The target is TnpV, a protein from Enterococcus, and the binder is a nanobody. The site is almost entirely helical, with many acidic side chains set among leucines and other uncharged residues.

Target sequence: MNSQSIQLSNQKKYDQPLQDYGVIAKEYLKEKYLIQYTTLLTEGTLMEYLHELQTEAINQEMLLEEEMLQERSYPKTENPLVIEAHLKVIQSLAREQVITDLQIQIDNL

Starting nanobody: EVQLVESGGGLVQPGGSLRLSCAASGFTFSWYAMSWVRQAPGKGLEWVAVIRQNGSDKDYVDSVKGRFTISRDNAKKSLYLQMNSLRAEDTAVYYCARVFSPRFYGGRGGALVRGQGTLVTVSS

This is the structural model for those sequences.
């Protein structure tokens, strides 16, 4: 076992591919704030930043969806398609909010 | 591990002053807006103040405007709240919080990342 192999293993957490919110954050940062994007890349902290934002955004969406379910009554029906559509609306509203907040967070970087 | 540690609370007479501090570790402090929230006895969390990453964009709940000043030192990974002209209604446990959503200053609609708090008691 050599130190090169150990270093690669310890850095693997932030080498994982970005998903969903992480990709959105990366493209927004790169498109709107190229200097900040390049700075993070040169410092070797870009992927750490994007993964942290991705995690925060996922957690925020889950909690917003929970809050919105408390505020919005389920449809008075046992039809699973109508119930599913209601849940999809809540997910869409929460997602729109999280993307906006993610962009604002990046604007203030 | 993300950690936020508040200090500087205590007992003070009305009209007095206190300076709260928050030491941050386990994350890159300068990447996040930071907030103070408080919980008075028997009440829910109340947002008090927020400061953006640049240290100059600040906002406060109306009841503390002109009396409290939030500040940060990104080099020291520290957040501060200078509290002047303290009143009995300012009695609460004060928490330092990391902000993701500007609509939810450290408590609502997301996982709350905050410390254990520091007690401020304003009493004659």
């Amino acid at each position: 076992m050599n130190s090169q192999s150990i270093q690669l293993s310890n850095q693997k957490k932030y080498d994982q591919p970005l998903q969903d919110y992480g990709v959105i954050a990366k493209e927004y940062l790169k498109e709107k704030y190229l200097i900040q994007y390049t700075t993070l890349l040169t410092e070797g902290t870009l992927m750490e930043y994007l993964h942290e934002l991705q995690t925060e955004a996922i957690n925020q969406e889950m909690l917003l969806e929970e809050e919105m379910l408390q505020e919005r009554s389920y449809p008075k029906t046992e039809n699973p398609l109508v119930i599913e559509a209601h849940l999809k609306v809540i997910q869409s509203l929460a997602r729109e909010q999280v993307i906006t907040d993610l962009q604002i967070q990046i604007d203030n970087l | 591990e993300v950690q936020l540690v508040e200090s500087g609370g205590g007992l003070v007479q009305p009209g007095g002053s206190l300076r709260l501090s928050c030491a941050a570790s386990g994350f890159t402090f300068s990447w996040y807006a930071m907030s103070w929230v408080r919980q008075a006895p028997g009440k829910g969390l109340e947002w008090v103040a927020v400061i953006r990453q640049n240290g100059s964009d600040k906002d406060y709940v109306d009841s503390v405007k002109g009396r409290f000043t939030i500040s940060r030192d990104n080099a020291k990974k520290s957040l501060y709240l200078q509290m002047n002209s303290l009143r009995a209604e300012d009695t609460a446990v004060y928490y330092c919080a990391r902000v993701f959503s500007p609509r939810f200053y450290g408590g609502r609609g997301g996982a709350l990342v905050r410390g254990q708090g520091t007690l401020v008691t304003v009493s004659s």

All structures and binding effects described here are computed, not measured. Residues are numbered sequentially along each chain, not by an antibody scheme, and every mutation falls in the nanobody's binding loops, CDR1 to CDR3.

## Variant 1: Two arginines and more

What happens with phenylalanine in place of Tyr32 in CDR1, plus tyrosine in place of Arg98, glycine in place of Arg108 and leucine in place of Gly110 in CDR3?

Prediction: The modelled interaction gets far weaker, so the starting design remains the current lead. There, Tyr32 hydrogen-bonds to target Glu52, Arg98 pairs with target Glu56, and Arg108 with target Glu67 and Glu71. Stripping polar partners from an acidic surface is plausibly costly, but the variant cannot be placed reliably.

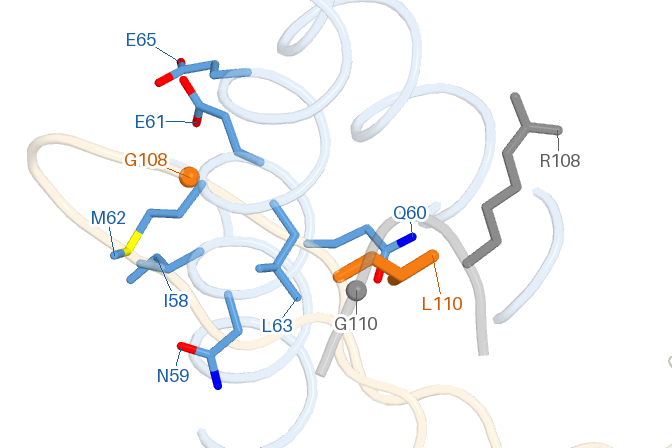
Leucine in place of Gly110 and glycine in place of Arg108, overlaid on the earlier pose, with old side chains gray, new ones orange and target residues, including Gln60 and Leu63, blue. These views use one predicted model apiece and draw its polar contacts as dashes; a bond that most other predictions lack is treated as absent in the text.

## Variant 2: Position 53

What does tyrosine in place of Gln53 do in CDR2?

Prediction: The calculation strongly disfavors it. Gln53 hydrogen-bonds to the backbone of target Gln105 and rests against target Asn108. A bulky ring may fit poorly here, though no dependable structure emerges to confirm that.

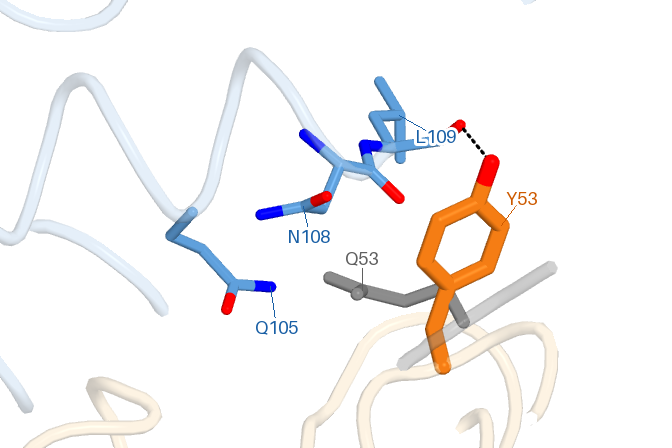
Tyrosine in place of Gln53, near target Gln105, Asn108 and Leu109.

## Variant 3: Ring size and charge

How about valine in place of Trp31 in CDR1, with histidine in place of Phe100, glutamine in place of Arg103 and valine in place of Gly109 in CDR3?

Prediction: Predicted binding is much weaker, and the binder's position is uncertain. In the current lead, Trp31 covers a patch around target Leu40 and Tyr49, Phe100 reaches target Leu102, and Arg103 pairs with target Asp101. Hydrophobic contact and charge pairing probably both suffer.

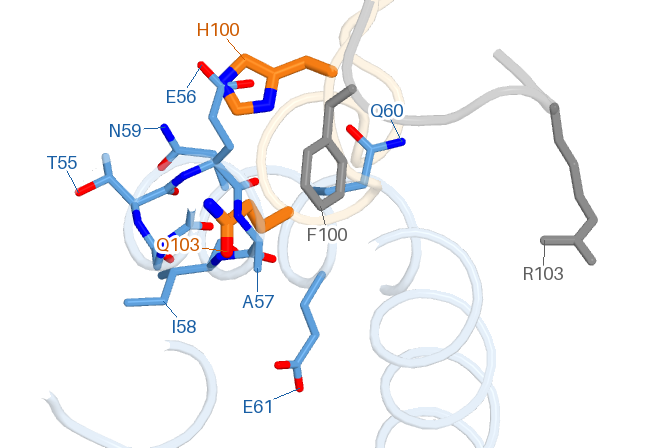
Histidine in place of Phe100 and glutamine in place of Arg103, overlaid on the earlier pose near target Glu56, Ala57 and Gln60.

## Variant 4: Larger side chains

What comes of arginine in place of Ser30 and tryptophan in place of Tyr32 in CDR1, with tyrosine in place of Phe104 and leucine in place of Gly109 in CDR3?

Prediction: This variant is superior by the score and becomes the current lead. Arg30 forms a salt bridge to target Glu43, where serine had no stable partner. Trp32 keeps the hydrogen bond to target Glu52 and spreads its larger ring over target Glu52, Leu53 and Glu56.

These gains plausibly outweigh losses that include Gly109's backbone bond to target Gln60 and Arg108's bridge to target Glu71. Tyr104 only grazes target Asp101.

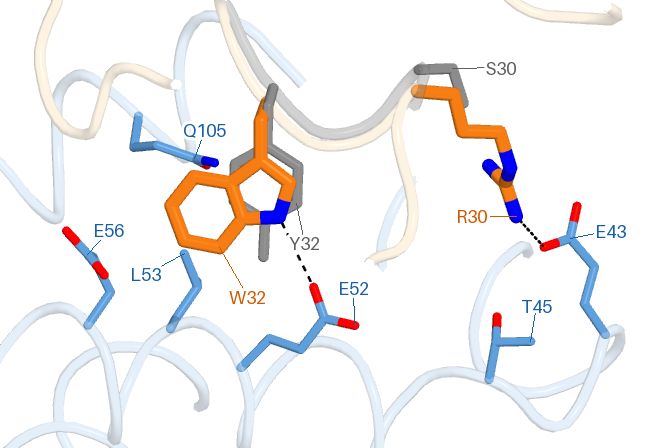
Tryptophan in place of Tyr32 and arginine in place of Ser30, with target Glu43, Glu52, Leu53 and Glu56.

## Variant 5: Position 98

How does phenylalanine in place of Arg98 fare?

Prediction: It is far inferior by the score. The ring still touches target Glu56, but the salt bridge disappears and the binder shifts. That carboxylate appears to need a positive partner.

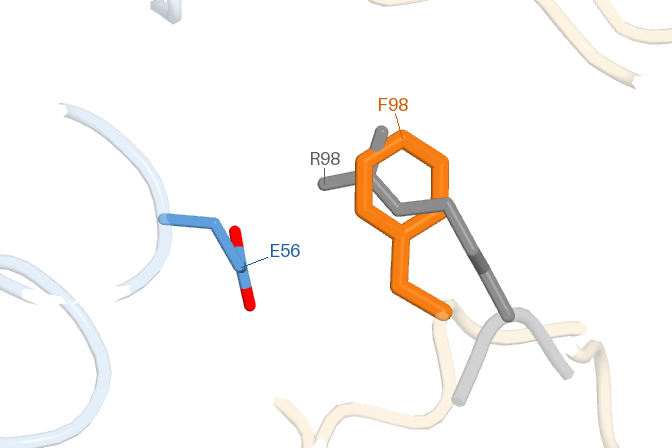
Phenylalanine in place of Arg98, beside target Glu56.

## Variant 6: Alanine at 32

What follows from alanine in place of Trp32?

Prediction: Predicted binding is far weaker, with no trustworthy placement. A methyl group cannot hydrogen-bond to target Glu52 and is presumably too small to cover target Leu53 and Glu56.

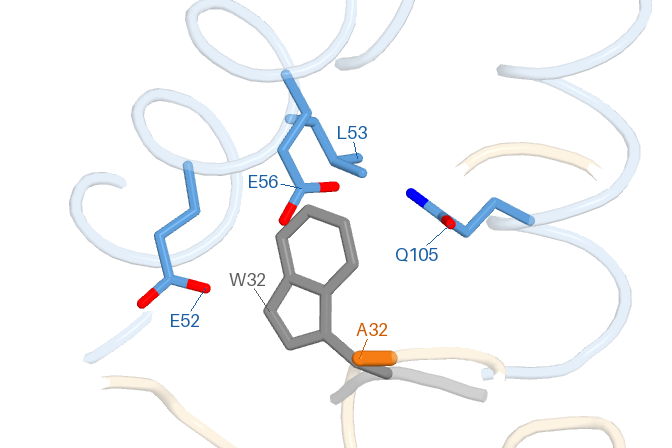
Alanine in place of Trp32, with target Glu52, Leu53 and Glu56.

## Variant 7: Position 112

Does phenylalanine in place of Leu112, late in CDR3, matter?

Prediction: The calculation favors it, making this the current lead. Neither side chain holds a lasting contact with the target. Elsewhere, binder Arg98 gains a salt bridge to target Glu52 and binder Tyr104 meets target Leu64, while binder Thr28 and Trp32 lose hydrogen bonds to that glutamate. The contacts offer no clear explanation.

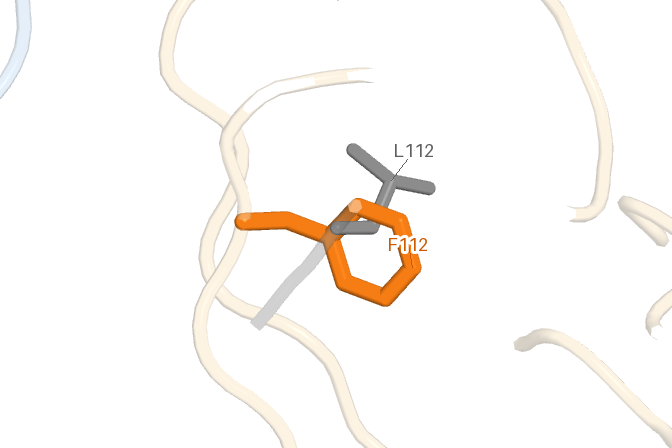
Phenylalanine in place of Leu112, with no target residue close enough to draw.

## Variant 8: All three loops

What about tyrosine in place of both Trp31 and Gln53, phenylalanine in place of Tyr104 and proline in place of the binder's Leu109?

Prediction: The modelled interaction gets weaker. Tyr31 gains a hydrogen bond to target Glu43 but gives up target Thr45 and Glu48, and Tyr53 trades target Asn108 for target Leu109. Phe104 loses target Gln60, Leu64 and Gln97, and Pro109 loses target Glu67. The new hydrogen bonds apparently fail to repay the lost packing.

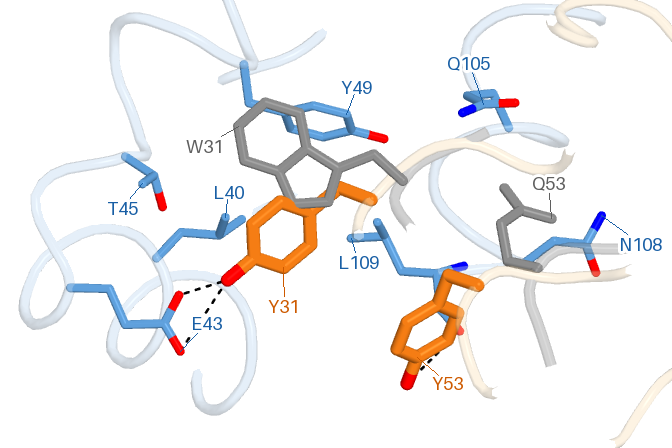
Tyrosine in place of Trp31 and Gln53, with target Glu43, Tyr49, Asn108 and Leu109.

## Variant 9: A CDR1 stretch

What results from serine in place of Arg30, tyrosine in place of both Trp31 and Trp32, and aspartate in place of Gly110?

Prediction: The combination is heavily disfavored by the calculation, and no reliable complex emerges. It removes the partner of target Glu43, shrinks both contacting rings and adds negative charge against an acidic target. Any of these could contribute.

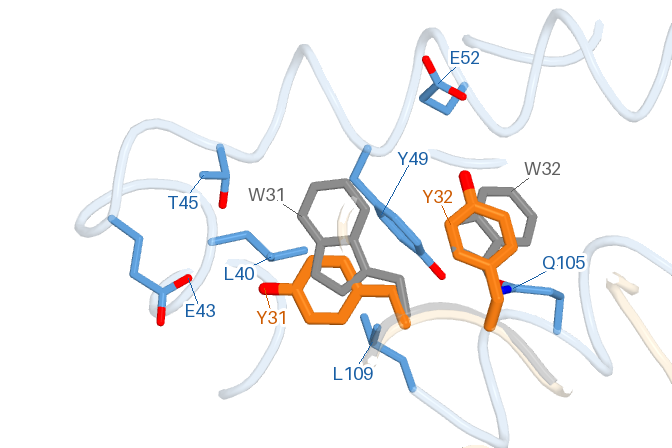
Tyrosine in place of Trp31 and Trp32, overlaid on the earlier pose near target Leu40, Tyr49 and Glu52.

## Variant 10: Histidine at 32

How does histidine in place of Trp32 compare?

Prediction: It is inferior by the score. Histidine hydrogen-bonds to target Glu52 but no longer reaches target Leu53 or Glu56, and binder Arg52 loses its hydrogen bond to target Asn108. Broad coverage seems to matter more here than a polar bond.

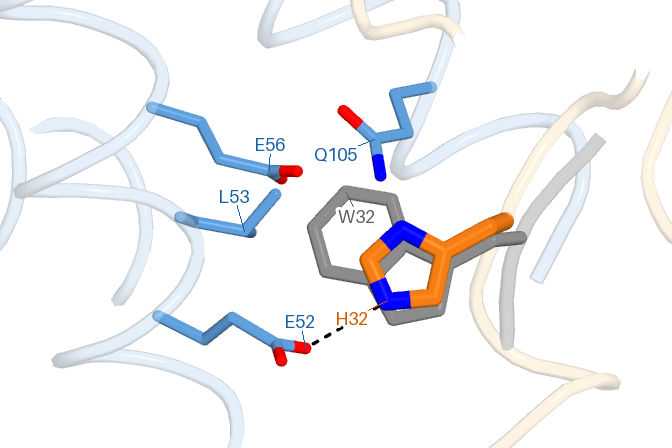
Histidine in place of Trp32, with target Glu52, Leu53 and Glu56.

## Variant 11: Lysine, methionine, proline

What happens with lysine in place of Gly26 and methionine in place of Trp31 in CDR1, lysine in place of Arg52 in CDR2, and proline in place of Ser101 in CDR3?

Prediction: This variant is predicted to bind more tightly and takes over as the current lead. Flexible Met31 keeps hold of target Leu40, Tyr49 and Leu109. The binder shifts, and its Thr28 settles against target Glu48 and Tyr49, adding a backbone hydrogen bond to target Glu52.

Pro101 gives up serine's hydrogen bond to target Asp101 but lies against it and target Gln60. Lys26 only brushes target Glu48, and Lys52 lets go of target Asn108. A closer CDR1 fit may explain the gain, though this variant isolates no single mutation.

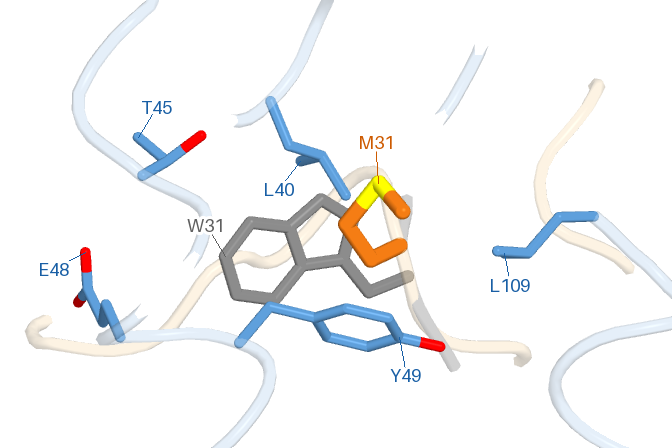
Methionine in place of Trp31, with target Leu40, Tyr49 and Leu109.

## Variant 12: CDR1 shape, CDR3 charge

What is the effect of tyrosine in place of Phe27, valine in place of Met31, isoleucine in place of Arg103 and methionine in place of Arg108?

Prediction: Predicted binding is much weaker. The salt bridges to target Asp101 and Glu67 vanish, Val31 falls short of target Leu40, and Tyr27 stays marginal. New bridges from binder Lys26 and Arg98 to target Glu48 and Glu52 apparently cannot compensate.

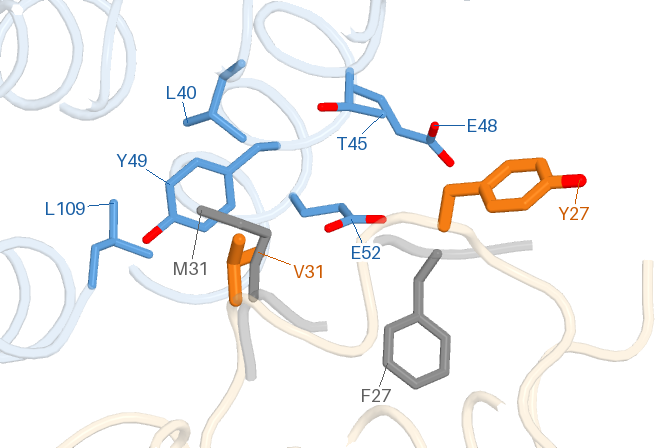
Valine in place of Met31 and tyrosine in place of Phe27, with target Leu40, Thr45 and Tyr49.

## Variant 13: Methionine at 112

What does methionine in place of Phe112 do?

Prediction: The two are about level by the score, and the current lead keeps phenylalanine. By now that ring lies against target Asn59, Met62 and Leu63. Methionine drops these contacts at no evident cost, suggesting they contribute little.

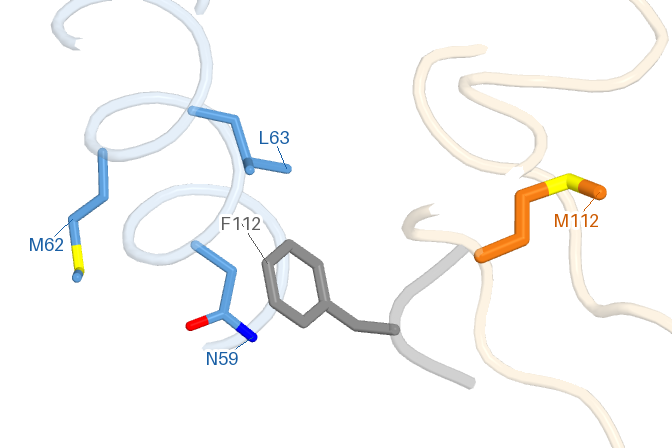
Methionine in place of Phe112, with target Asn59, Met62 and Leu63.

## Variant 14: CDR1 and position 101

How about isoleucine in place of Thr28, leucine in place of Met31, tyrosine in place of Trp32 and serine in place of Pro101?

Prediction: The modelled interaction gets far weaker. Ile28 and Tyr32 both lose hydrogen bonding to target Glu52, and Tyr32 retains only target Tyr49 from tryptophan's wide footprint. Leu31 keeps the hydrophobic patch but loses the backbone bond to target Gln105. Ser101 regains its bond to target Asp101, seemingly too little to offset the CDR1 losses.

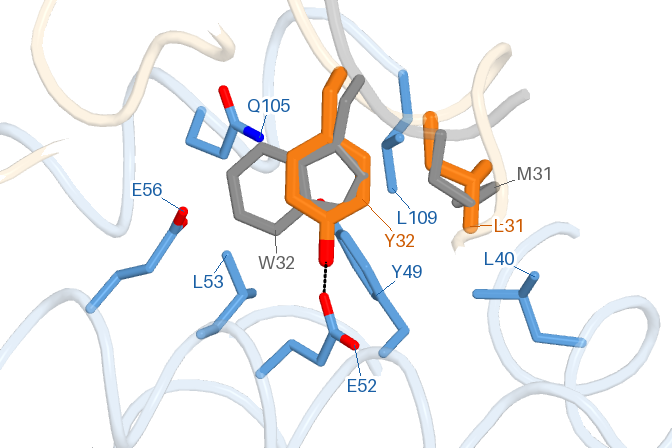
Tyrosine in place of Trp32 and leucine in place of Met31, with target Leu40, Tyr49, Glu52 and Gln105.

## Variant 15: Position 31

What happens with tryptophan in place of Met31, restoring the starting residue?

Prediction: The variant is predicted to bind far more weakly. Tryptophan adds target Thr45, Glu48 and Glu52 but loses target Leu109, while binder Thr28 loses its contact with target Glu48 and Tyr49 and its backbone bond to target Glu52. The large ring probably crowds out its neighbor, so a wider footprint for one residue can cost the loop as a whole.

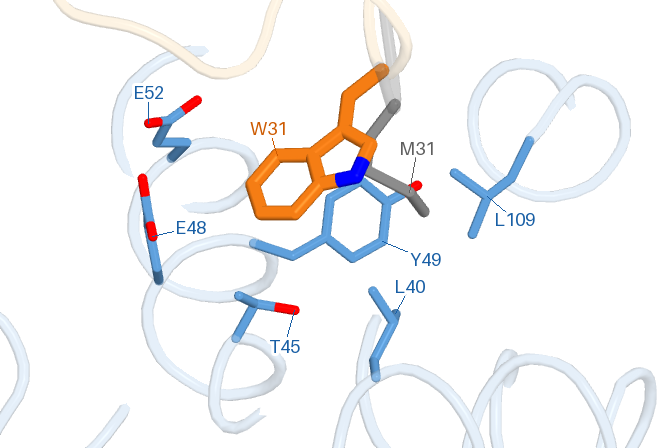
Tryptophan in place of Met31, with target Leu40, Glu48, Tyr49 and Glu52.

## Variant 16: Aromatic swaps

What comes of phenylalanine in place of Met31, tyrosine in place of Trp32, tryptophan in place of Phe100 and alanine in place of Phe112?

Prediction: The calculation strongly disfavors this set. Phe31 preserves methionine's contacts, but Tyr32 keeps only the hydrogen bond to target Glu52. Trp100 misses target Leu102, Ala112 disengages, and binder Thr28 loses its packing. Poorer surface fit is the likely cause.

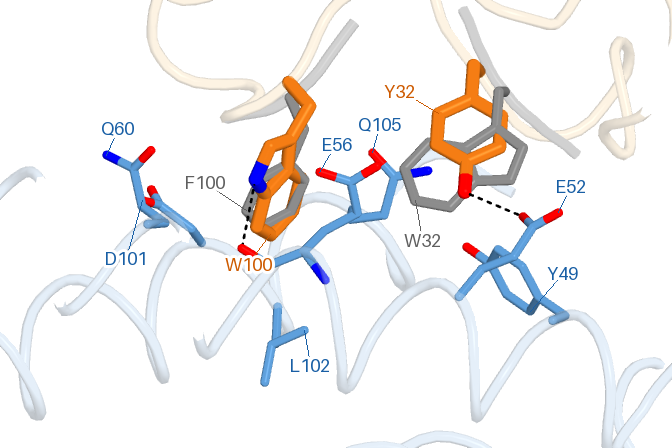
Tryptophan in place of Phe100 and tyrosine in place of Trp32, with target Glu52, Glu56, Gln60 and Leu102.

## Variant 17: Position 100

How does histidine in place of Phe100 fare?

Prediction: By the score it is far inferior. Histidine still meets target Glu56 and Asp101 but loses target Gln60, Leu102 and Gln105, and the binder's adjacent prolines shed some contacts. This spot seems to suit a larger, nonpolar ring.

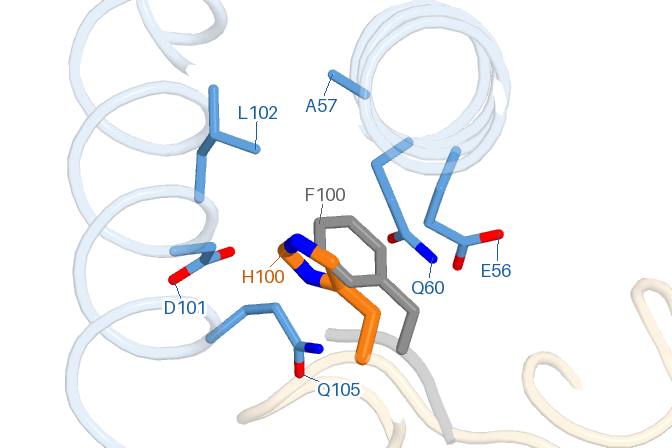
Histidine in place of Phe100, with target Glu56, Gln60, Asp101 and Leu102.

## What TnpV wants from a binder

The best design overall is variant 11, which also carries the mutations of variants 4 and 7. Its predicted binding is far stronger than the starting nanobody's, and its interface is modelled with confidence.

Final nanobody: EVQLVESGGGLVQPGGSLRLSCAASKFTFRMWAMSWVRQAPGKGLEWVAVIKQNGSDKDYVDSVKGRFTISRDNAKKSLYLQMNSLRAEDTAVYYCARVFPPRYYGGRLGAFVRGQGTLVTVSS

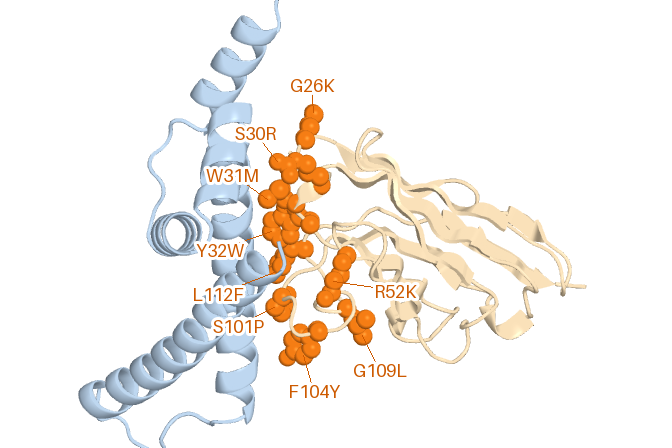
The whole final complex, with the target pale blue, the binder pale orange and side chains that differ from the start as orange spheres.

The predictions favor a closely fitted hydrophobic center. Single mutations support methionine at binder position 31 against target Leu40, Tyr49 and Leu109, tryptophan at 32 across target Glu52, Leu53 and Glu56, and phenylalanine at 100 reaching target Gln60 and Leu102. Binder Thr28 appears to need room to hydrogen-bond to target Glu52.

Around that center, they favor positive side chains facing the target's acids. The clearest case is binder Arg98 with target Glu56. Binder Arg30, Arg103 and Arg108 pair with target Glu43, Asp101 and Glu67 respectively, though their support comes only from combined mutations. Binder position 112 accepts phenylalanine or methionine.

The changes to avoid in the binder, by these predictions, are a smaller side chain at 32, histidine at 100, an aromatic ring in place of Arg98 or Gln53, and a return to bulky tryptophan at 31.